Antibody Fv design against a YCII-related domain-containing protein

An aspartate on one of the target's helices stood out at this site, an acidic side chain set among alanines and leucines. The target was a YCII-related domain-containing protein from unclassified Chloroflexota, possibly a single domain of the full protein. Every structure and outcome below was computed, so the effects are plausible predictions that no measurement has confirmed.

Target sequence: MTDELPPGVAIETIFVVEATYGPDAAERRRPVRAEHLARIARLRDEGIVLEAGGYLDFSTALMLVRAPDADAALALFADDVYLRTGVWTELRARPLGRVVRG

Starting Fv: VH: QVQLVQSGAEVKETGESLNISCKVSGNSFAYHYISWVRQMPGNGLEWMGRILARNSETNYRPSFQGHVTISADKSTSTAYLQWRSLKASDTAMYYCARIGFGGGILRRGQDNLAIWGQGTMVTVSS VL: EIVMTQSPLTLPVTPGAPASISCRSSQSLLYLNGKNYLDWYLQKPGQSPQLLIYLASKRASGVPDRFSGSGSGTDFTLKISRVEAEDVGVYYCMQSLTPYDFGQGTRLEIK

The two are predicted to dock like this:
């Protein structure tokens, strides 16, 4: 069985970094949110972060990133002020096959 | 299983230049800060600075600013500590170090120096 | 820069006895998230430093439970409940709140 793609379609391997919000995240992020968003904006400008956002129920945030492996994807956020201050308590990275134009 | 392998011991004279290296295994070198730590004979550990190779961001302890240069080569996964002109007081053991992640999960407070190179002894005679 | 001060600087211990090492910081290491950014390292003779304790009280992987850390703010303690011969070396505290300042070290010796 061949696993061929339609013309003009390609699959790019990227990583989804899932961040778990800690308790009282909406309140806790207030003093550090500008610094965090500026960092996300810089990573987006570099072409590393493709999309970033948090579920509005404050369960999880997602960052879609270009990285060579899960370890590198996690490393992109090791210095993030959200992780250091407890707005996020934990990060996990999983590979994702992104459908793109070929 | 990331390993940091440093270049061999050096015996130098005052005024000579020197470049010592730290090669990092695996595919994620460019994405992690590599720190350099000095240990003078009979003395404790002293953090010197660090580099993030992905964007060349470099941070120095102020006392080392201008005395040493920290650099990296992404194509060889190697960080460097460089002197233009060695002094006798540069005689020390030098370590490179990196943070460690457990099990593909990053939790807050796991940004400590968990992975160390074997050290490079530098001896500078006057 | 945060000044890290350890005591004692040399600690001779009888095998099997407890040991206690103190570390003080010039600034609070307790951050807004309720965590203390204080690590402990052991450097055995002829070896690279190895992480023992992080966040003041959490043992690194593979560290025996005879090692424990405690303290908050500016005062921290590392305890070894029963010293073994393999525990000989120099112990360093390190602040990890801002890139890194080490204490001057405590040399643990078997007497």
């Amino acid at each position: 069985m061949t696993d061929e793609l339609p013309p003009g379609v390609a699959i790019e391997t990227i990583f989804v970094v899932e961040a778990t919000y800690g308790p009282d995240a909406a309140e806790r992020r207030r003093p550090v949110r500008a610094e965090h968003l500026a960092r996300i904006a810089r990573l987006r400008d570099e072409g590393i972060v493709l999309e970033a956002g948090g579920y509005l129920d404050f369960s999880t945030a997602l960052m879609l990133v270009r990285a060579p492996d899960a370890d590198a994807a996690l490393a992109l956020f090791a210095d993030d002020v959200y992780l250091r201050t407890g707005v996020w308590t934990e990060l996990r990275a999983r590979p994702l096959g992104r459908v793109v134009r070929g | 299983q990331v390993q940091l392998v440093q270049s061999g011991a050096e015996v130098k004279e005052t005024g000579e230049s020197l470049n010592i290296s730290c090669k990092v295994s695996g595919n994620s070198f460019a994405y992690h800060y590599i720190s350099w730590v000095r240990q003078m004979p009979g003395n404790g550990l002293e953090w010197m600075g660090r580099i993030l190779a992905r964007n060349s961001e470099t941070n120095y302890r102020p006392s080392f600013q201008g005395h040493v240069t920290i650099s990296a080569d992404k194509s060889t996964s190697t960080a460097y500590l460089q002197w233009r002109s060695l002094k006798a007081s540069d005689t020390a053991m030098y370590y490179c170090a990196r943070i460690g992640f457990g099990g593909g999960i990053l939790r807050r407070g796991q940004d400590n120096l968990a992975i160390w190179g074997q050290g490079t002894m530098v001896t500078v005679s006057s | 820069e945060i000044v890290m001060t350890q005591s004692p600087l040399t600690l001779p211990v009888t095998p099997g006895a407890p040991a206690s090492i103190s570390c003080r910081s010039s600034q609070s290491l307790l951050y807004l998230n309720g965590k203390n950014y204080l690590d402990w390292y052991l450097q055995k003779p002829g070896q690279s430093p190895q992480l023992l304790i992080y966040l003041a009280s959490k043992r690194a992987s593979g560290v025996p439970d005879r090692f424990s850390g405690s303290g908050s703010g500016t005062d921290f303690t590392l305890k070894i409940s029963r010293v073994e011969a393999e525990d000989v070396g120099v112990y360093y505290c390190m602040q990890s709140l801002t890139p890194y300042d080490f204490g001057q070290g405590t040399r643990l010796e078997i007497k």

Numbering runs sequentially along each chain. Antibody residues are marked heavy or light, and all others belong to the target. The aspartate, D71, was met by heavy S28, H32 and R98, while the heavy CDR-H3 loop reached across to the strand containing E90 and L91. Each candidate was built on the template, meaning the best design up to that point, and compared with it.

The first candidate carried heavy Y to D at position 31, heavy I to V at position 99 and light N to L at position 33, and it ranked far lower. Heavy Y31 had lain against P68, A72 and L76, whereas heavy I99 had no steady contact and light N33 only grazed R84. The model could not place the candidate reliably. A short, charged aspartate is a poor match for that nonpolar patch, although the other substitutions may have contributed.

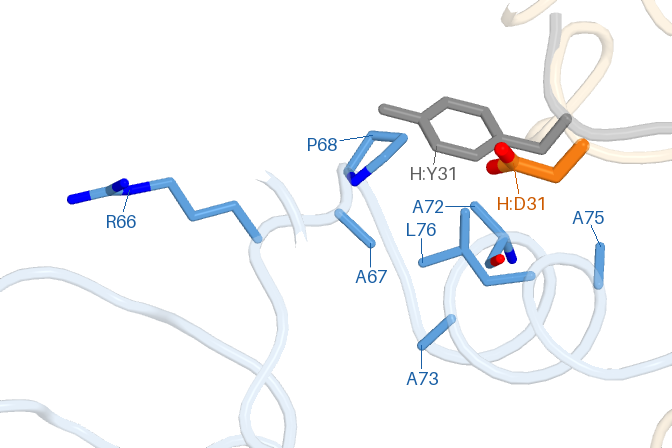
Heavy Y to D at position 31, overlaid on the template's pose near P68, A72 and L76, with the old side chain gray, the new one orange and target residues blue. In every panel, a dashed line is a polar contact in that particular model; the text goes by what most predictions agree on, which may be fewer bonds.

Heavy N to Y at position 27, Y to P at position 33 and F to L at position 101 were together strongly disfavored by the calculation. Heavy N27 had brushed P68, heavy Y33 had hydrogen-bonded to D79, and heavy F101 had rested on D71, L74 and A75. No dependable binding mode emerged. Leucine may cover the helix less well than a ring, and proline may distort CDR-H1, but the effects could not be separated.

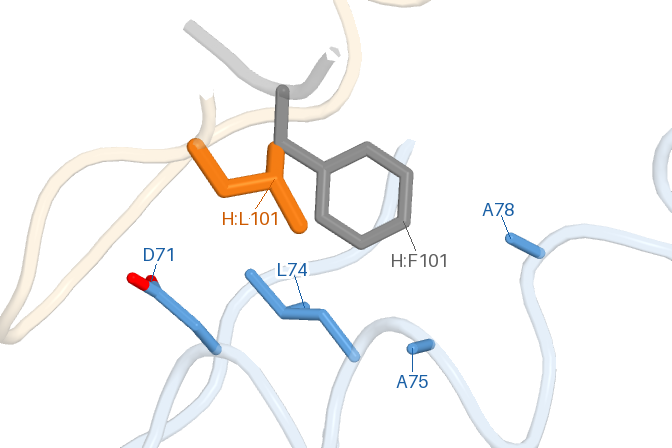
Heavy F to L at position 101, with D71, L74, A75 and A78.

With heavy F to E at position 101, heavy R to I at position 108 and light L to N at position 97, the Fv was much less likely to bind, by the model. Its placement became uncertain. Glutamate put a negative charge where heavy F101 had touched D71 and the nonpolar helix face, a plausible source of repulsion. Heavy R108 had leaned on L83, and light L97 had no steady partner.

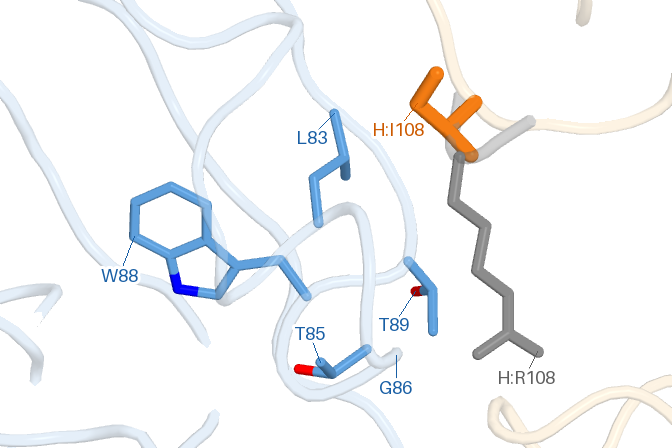
Heavy R to I at position 108, with L83, G86, W88 and T89.

The next candidate combined heavy H to R at position 32, R to Y at position 54 and R to I at position 108, and its predicted affinity was far lower. In the template, heavy H32 hydrogen-bonded to D71 and sat against A75, heavy R54 formed a salt bridge with E46 and touched L76, and heavy R108 met L83. The candidate had no well-defined pose. Tyrosine cannot supply the charge for that salt bridge, and arginine may have been too long for the histidine's place.

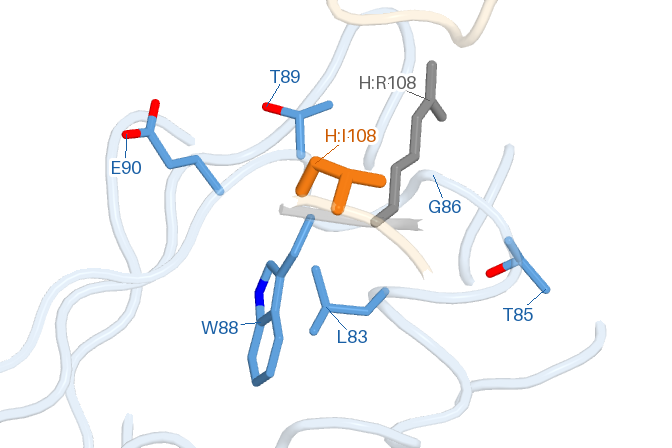
Heavy R to I at position 108, with L83, T85, G86, T89 and E90.

Heavy H to Y at position 32, on its own, was expected to hurt badly. The histidine's hydrogen bond to D71 and its packing on D71 and A75 gave way to an unresolved interface. Tyrosine is also aromatic and can donate a hydrogen bond, but its donor lies farther from the backbone, so the site probably depended on histidine's compact shape.

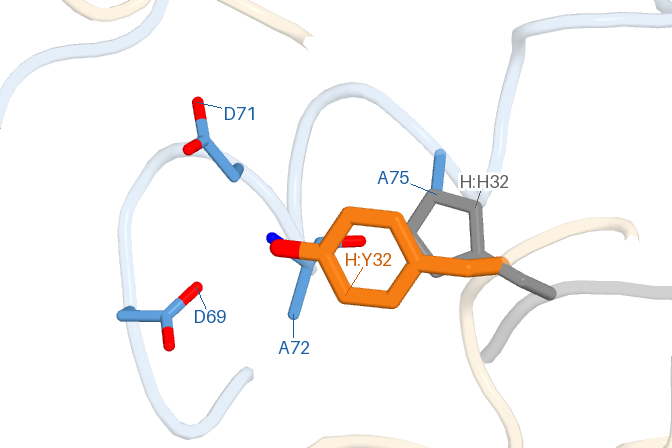
Heavy H to Y at position 32, with D69, D71, A72 and A75.

Heavy Y to I at position 31, also a single substitution, ranked far below the template. The tyrosine had spanned P68, A72 and L76, and with isoleucine the model found no convincing way to seat the Fv. Hydrophobicity alone was evidently not enough. This patch seemed to need a broad, flat ring, which both isoleucine and the earlier aspartate lacked.

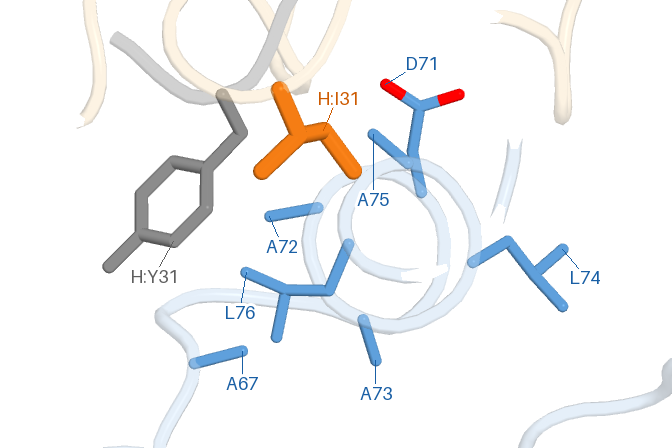
Heavy Y to I at position 31, overlaid on the template's pose beside A72, A75 and L76.

The calculation strongly disfavored heavy S to K at position 28 combined with heavy R to P at position 107 and R to K at position 108. Heavy S28 had hydrogen-bonded to D71 beside A72, heavy R107 had formed a salt bridge with E90, and heavy R108 had touched L83. The resulting pose was unreliable. Lysine may have crowded the serine's spot, while proline removed a charge and would restrict the CDR-H3 backbone.

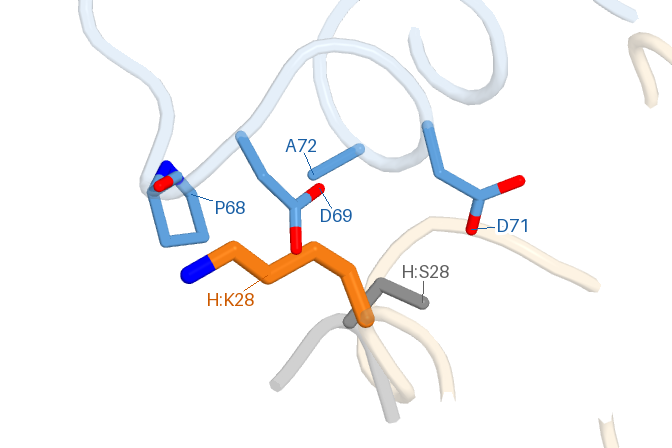
Heavy S to K at position 28, overlaid on the template's pose near D69, D71 and A72.

Heavy Y to F at position 33 ranked about level with the template and was not kept. Tyrosine had hydrogen-bonded to D79 and packed against it, whereas phenylalanine, lacking the hydroxyl, made only glancing contact. That hydrogen bond apparently added little, perhaps because water can satisfy an exposed aspartate about as well.

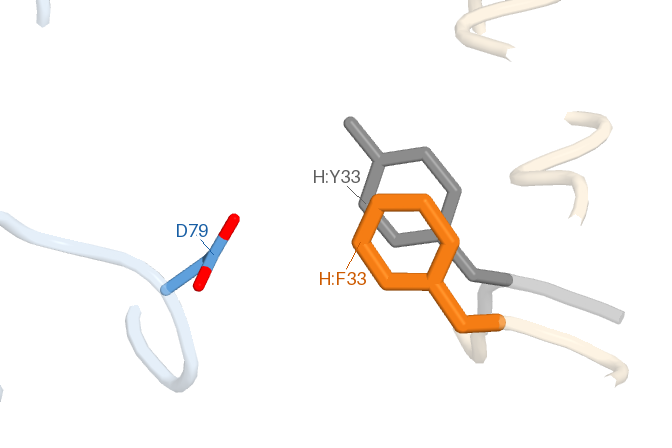
Heavy Y to F at position 33, with D79.

Predicted affinity fell sharply with heavy R to Y at position 54, G to S at position 104 and R to V at position 107. Heavy R54 and R107 had paired with E46 and E90, and heavy G104 had skimmed L74, L91, R92 and A93. The model could not settle on a complex. Removing the positive partners of both glutamates was a likely cause, though no substitution was isolated.

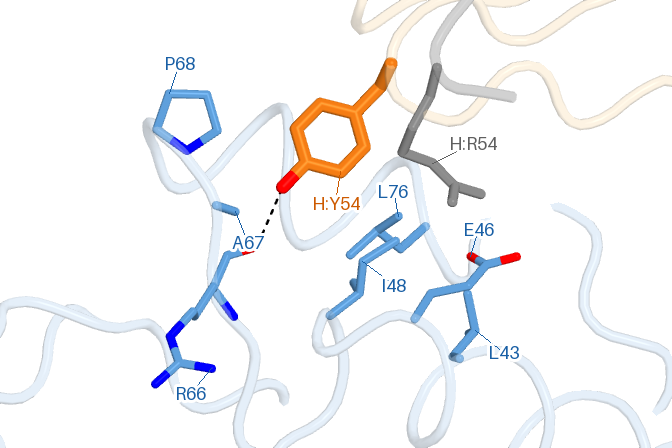
Heavy R to Y at position 54, with L43, E46, I48 and L76.

Heavy S to I at position 28, with light Y to F at position 37 and light S to Y at position 96, made binding much less likely, by the model. Neither light residue had a steady target contact, while heavy S28 had offered its hydroxyl to D71. No trustworthy pose remained. Isoleucine cannot make that hydrogen bond and, like the earlier lysine, is bulkier than serine, though indirect effects from the light chain were also possible.

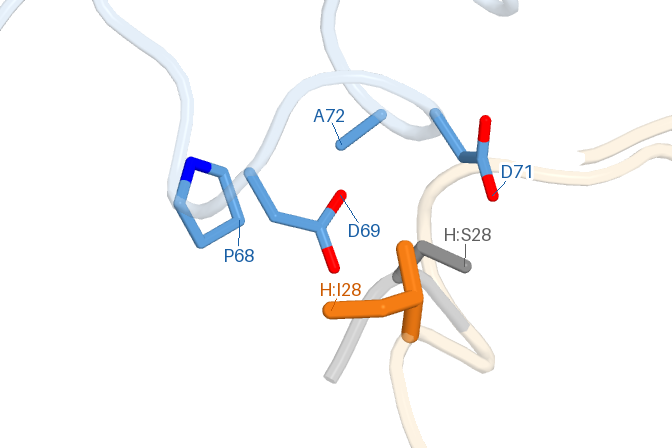
Heavy S to I at position 28, with P68, D69, D71 and A72.

Heavy R to H at position 54, alone, was heavily disfavored by the calculation. Arginine had reached E46 while lying against L76, and the histidine candidate could not be positioned with confidence. Histidine is shorter and mostly uncharged at neutral pH, so it probably could not maintain the salt bridge.

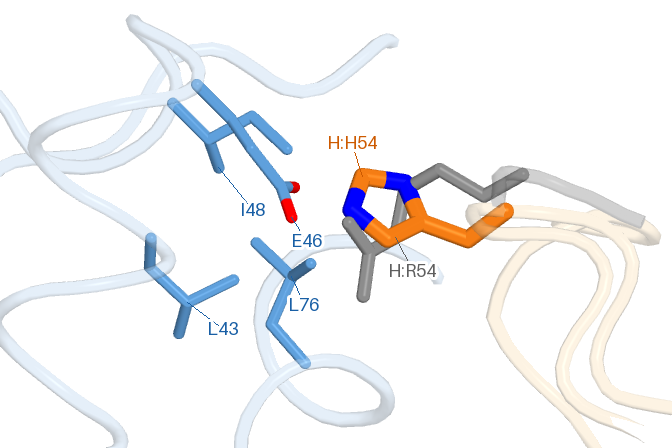
Heavy R to H at position 54, overlaid on the template's pose near L43, E46, I48 and L76.

Heavy R to K at position 54, again alone, ranked far lower. Lysine kept the positive charge, yet no clear pose replaced the one in which arginine engaged E46 and L76. Charge was therefore unlikely to be the whole requirement. Arginine's extra reach and its flat guanidinium group, which can both pack and donate hydrogen bonds, probably mattered too.

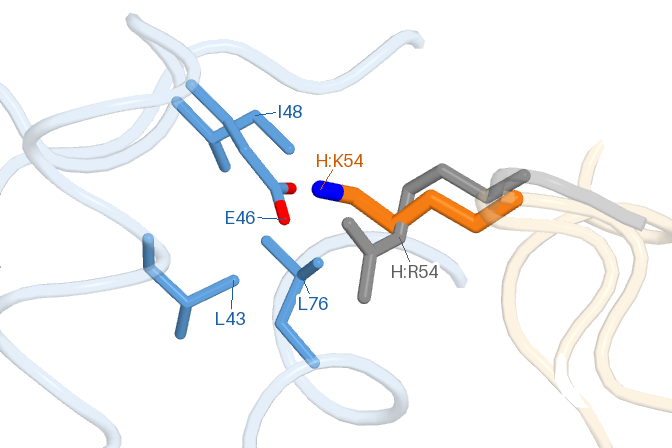
Heavy R to K at position 54, overlaid on the template's pose near E46, I48 and L76.

Heavy R to W at position 54, together with light N to T at position 33 and light Y to A at position 37, was expected to hurt greatly. The binding mode was again undetermined. Light N33 had only brushed R84 and light Y37 had no steady contact. Tryptophan offers nonpolar surface for L76 but no charge for E46, and the result was consistent with a specific need for arginine.

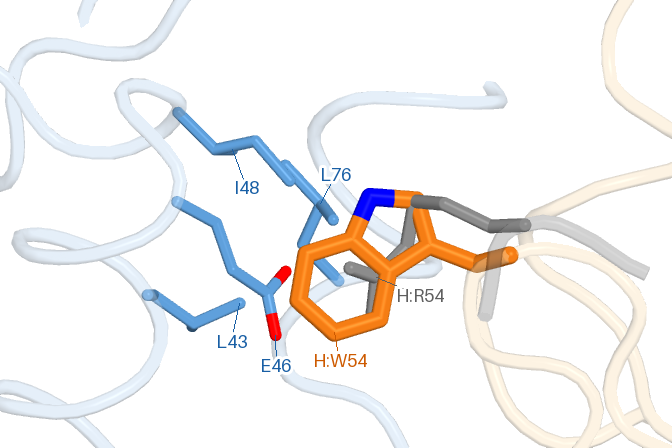
Heavy R to W at position 54, overlaid on the template's pose near L43, E46, I48 and L76.

Heavy G to F at position 104, heavy I to T at position 105 and light Y to F at position 37 were favored by the calculation, and this candidate became the template. Where glycine had merely skimmed the target, heavy F104 packed on A70 and formed a backbone-to-backbone hydrogen bond with A93. Heavy T105 kept the isoleucine's contact with E90 but not with R92, and light F37 grazed R84.

Elsewhere, the backbone of light L32 gained a hydrogen bond to R28, heavy R107 was no longer close to the like-charged R92, and heavy Y33 lost its hydrogen bond to D79. A closer fit of CDR-H3 along the strand, with less repulsion, could explain the gain, but the credit belonged to the set as a whole.

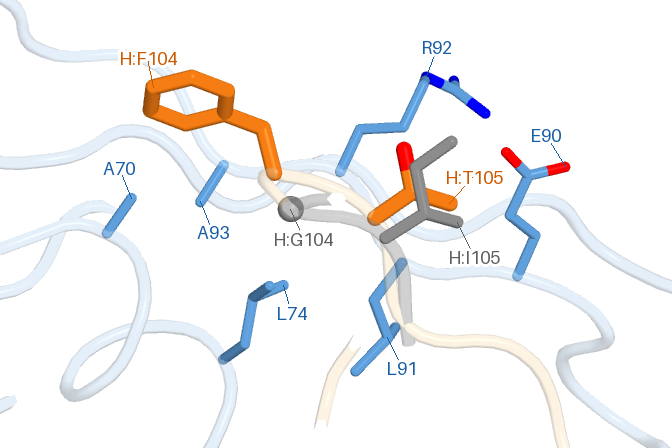
Heavy G to F at position 104 and I to T at position 105, with A70, E90, L91, R92 and A93.

On this template, heavy R to Q at position 107, light Y to F at position 31 and light T to Q at position 98 gave a lower predicted affinity. Heavy Q107 still lay against E90 but lacked the salt bridge. Light F31 extended the tyrosine's contact with R84 to T85 and G86, while light Q98 lost the threonine's faint touch on R84. Hydrogen bonds from the backbones of light L32 and L97, to R28 and R84 respectively, also disappeared. The added packing apparently did not offset these polar losses, and the template stayed.

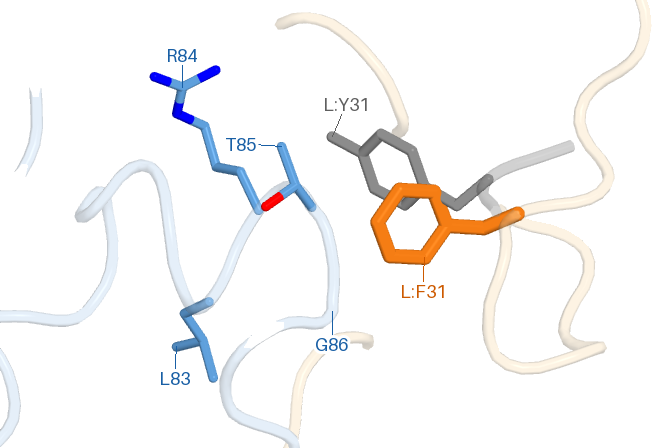
Light Y to F at position 31, with L83, R84, T85 and G86.

Heavy H to Y at position 32, heavy N to D at position 55 and light L to S at position 32 together ranked much lower. Heavy H32 had engaged D71 and A75, light L32 had bonded to R28 through its backbone, and heavy N55 had no steady partner. The model produced no credible arrangement. The histidine substitution had done similar harm alone, making it the leading suspect and leaving the other two hard to judge.

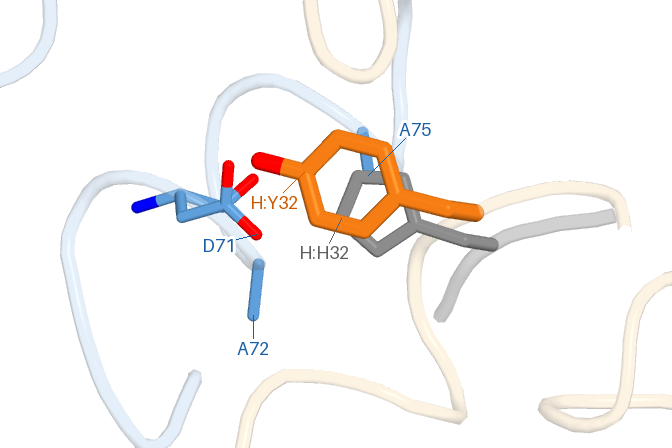
Heavy H to Y at position 32, overlaid on the template's pose beside D71, A72 and A75.

Light L to S at position 32, N to D at position 33 and P to L at position 99 made the Fv much more likely to bind, by the model, and all were carried forward. Light S32 hydrogen-bonded to R28, where leucine had used its backbone. Light D33 lightly touched R28, as asparagine had, and also G86. Light L99, like the proline, made no steady contact.

Heavy R108 gained hydrogen bonds to the backbone of L83 and R84, and heavy H32 regained its packing on D71, while light Y31 and L97 lost their contacts with R84. A hydroxyl and a negative charge suit the neighborhood of an arginine such as R28, and the loops may also have settled better. The individual contributions were not resolved.

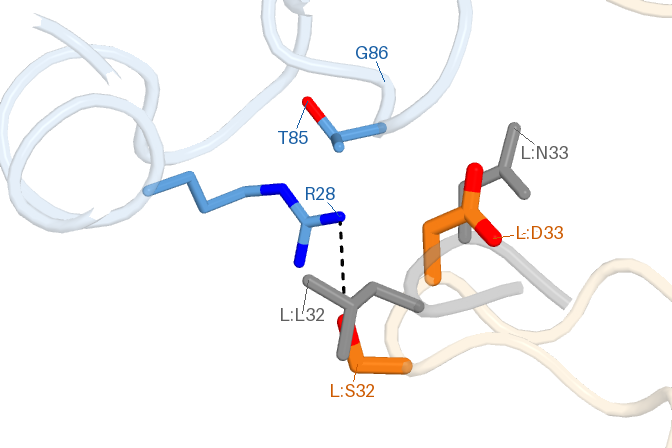
Light N to D at position 33 and L to S at position 32, with R28, T85 and G86.

Light S to R at position 96, alone, was expected to help and was kept. Neither serine nor arginine made steady contact with the target, and the only other change was that heavy Y33 stopped packing on D79. The contacts did not explain the gain.

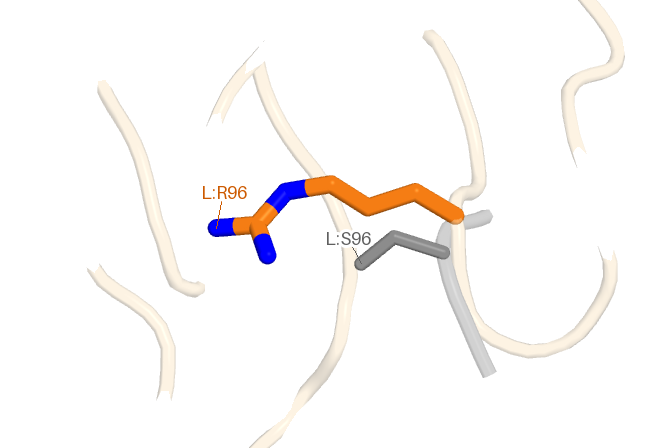
Light S to R at position 96, with no target residue near enough to be drawn.

That candidate was the best overall and ranked far higher than the starting Fv, with a confidently predicted interface. It carried heavy F104 and T105 and light S32, D33, F37, R96 and L99.

Final Fv: VH: QVQLVQSGAEVKETGESLNISCKVSGNSFAYHYISWVRQMPGNGLEWMGRILARNSETNYRPSFQGHVTISADKSTSTAYLQWRSLKASDTAMYYCARIGFGGFTLRRGQDNLAIWGQGTMVTVSS VL: EIVMTQSPLTLPVTPGAPASISCRSSQSLLYSDGKNFLDWYLQKPGQSPQLLIYLASKRASGVPDRFSGSGSGTDFTLKISRVEAEDVGVYYCMQRLTLYDFGQGTRLEIK

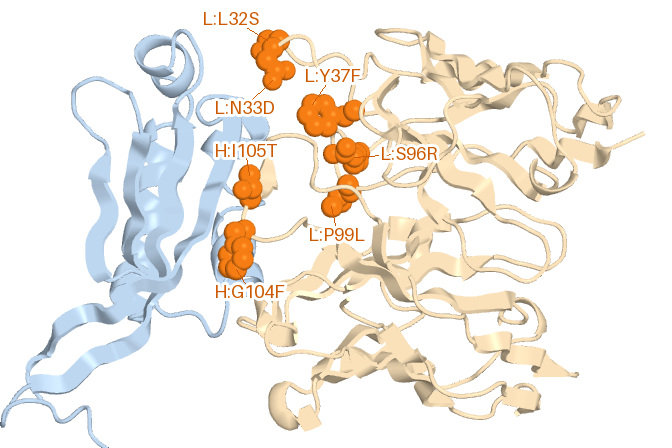
The whole final complex, with the target pale blue, the Fv pale orange and side chains that differ from the start shown as orange spheres.

The predictions favored an interface carried mainly by the heavy chain. D71 was best served by the small hydroxyl of heavy S28, the compact ring of heavy H32 and the charge of heavy R98. The nonpolar helix face suited aromatic rings, with heavy Y31 over P68, A72 and L76 and heavy F101 over L74, A75 and A78. E46 called specifically for arginine at heavy position 54, even with R39 nearby. The clearest things to avoid, each shown by a single substitution, were isoleucine at heavy position 31, tyrosine at 32, and histidine or lysine at 54. The hydroxyl of heavy Y33 was dispensable.

Along the strand, the favored designs had hydrophobic heavy F104 and L106 making backbone hydrogen bonds to A93 and L91, heavy T105 and R107 against E90, and heavy R108 reaching the backbone of L83, R84 and T89. These preferences were less certain, because heavy L106 was never varied and the others changed only in groups, as did heavy S28 and F101; heavy R98 was also untested. On the light chain, the calculation favored small polar or acidic residues at positions 32 and 33, as part of a set, and arginine at position 96, although only light Y31, against T85, stood out as a direct contact in the final model.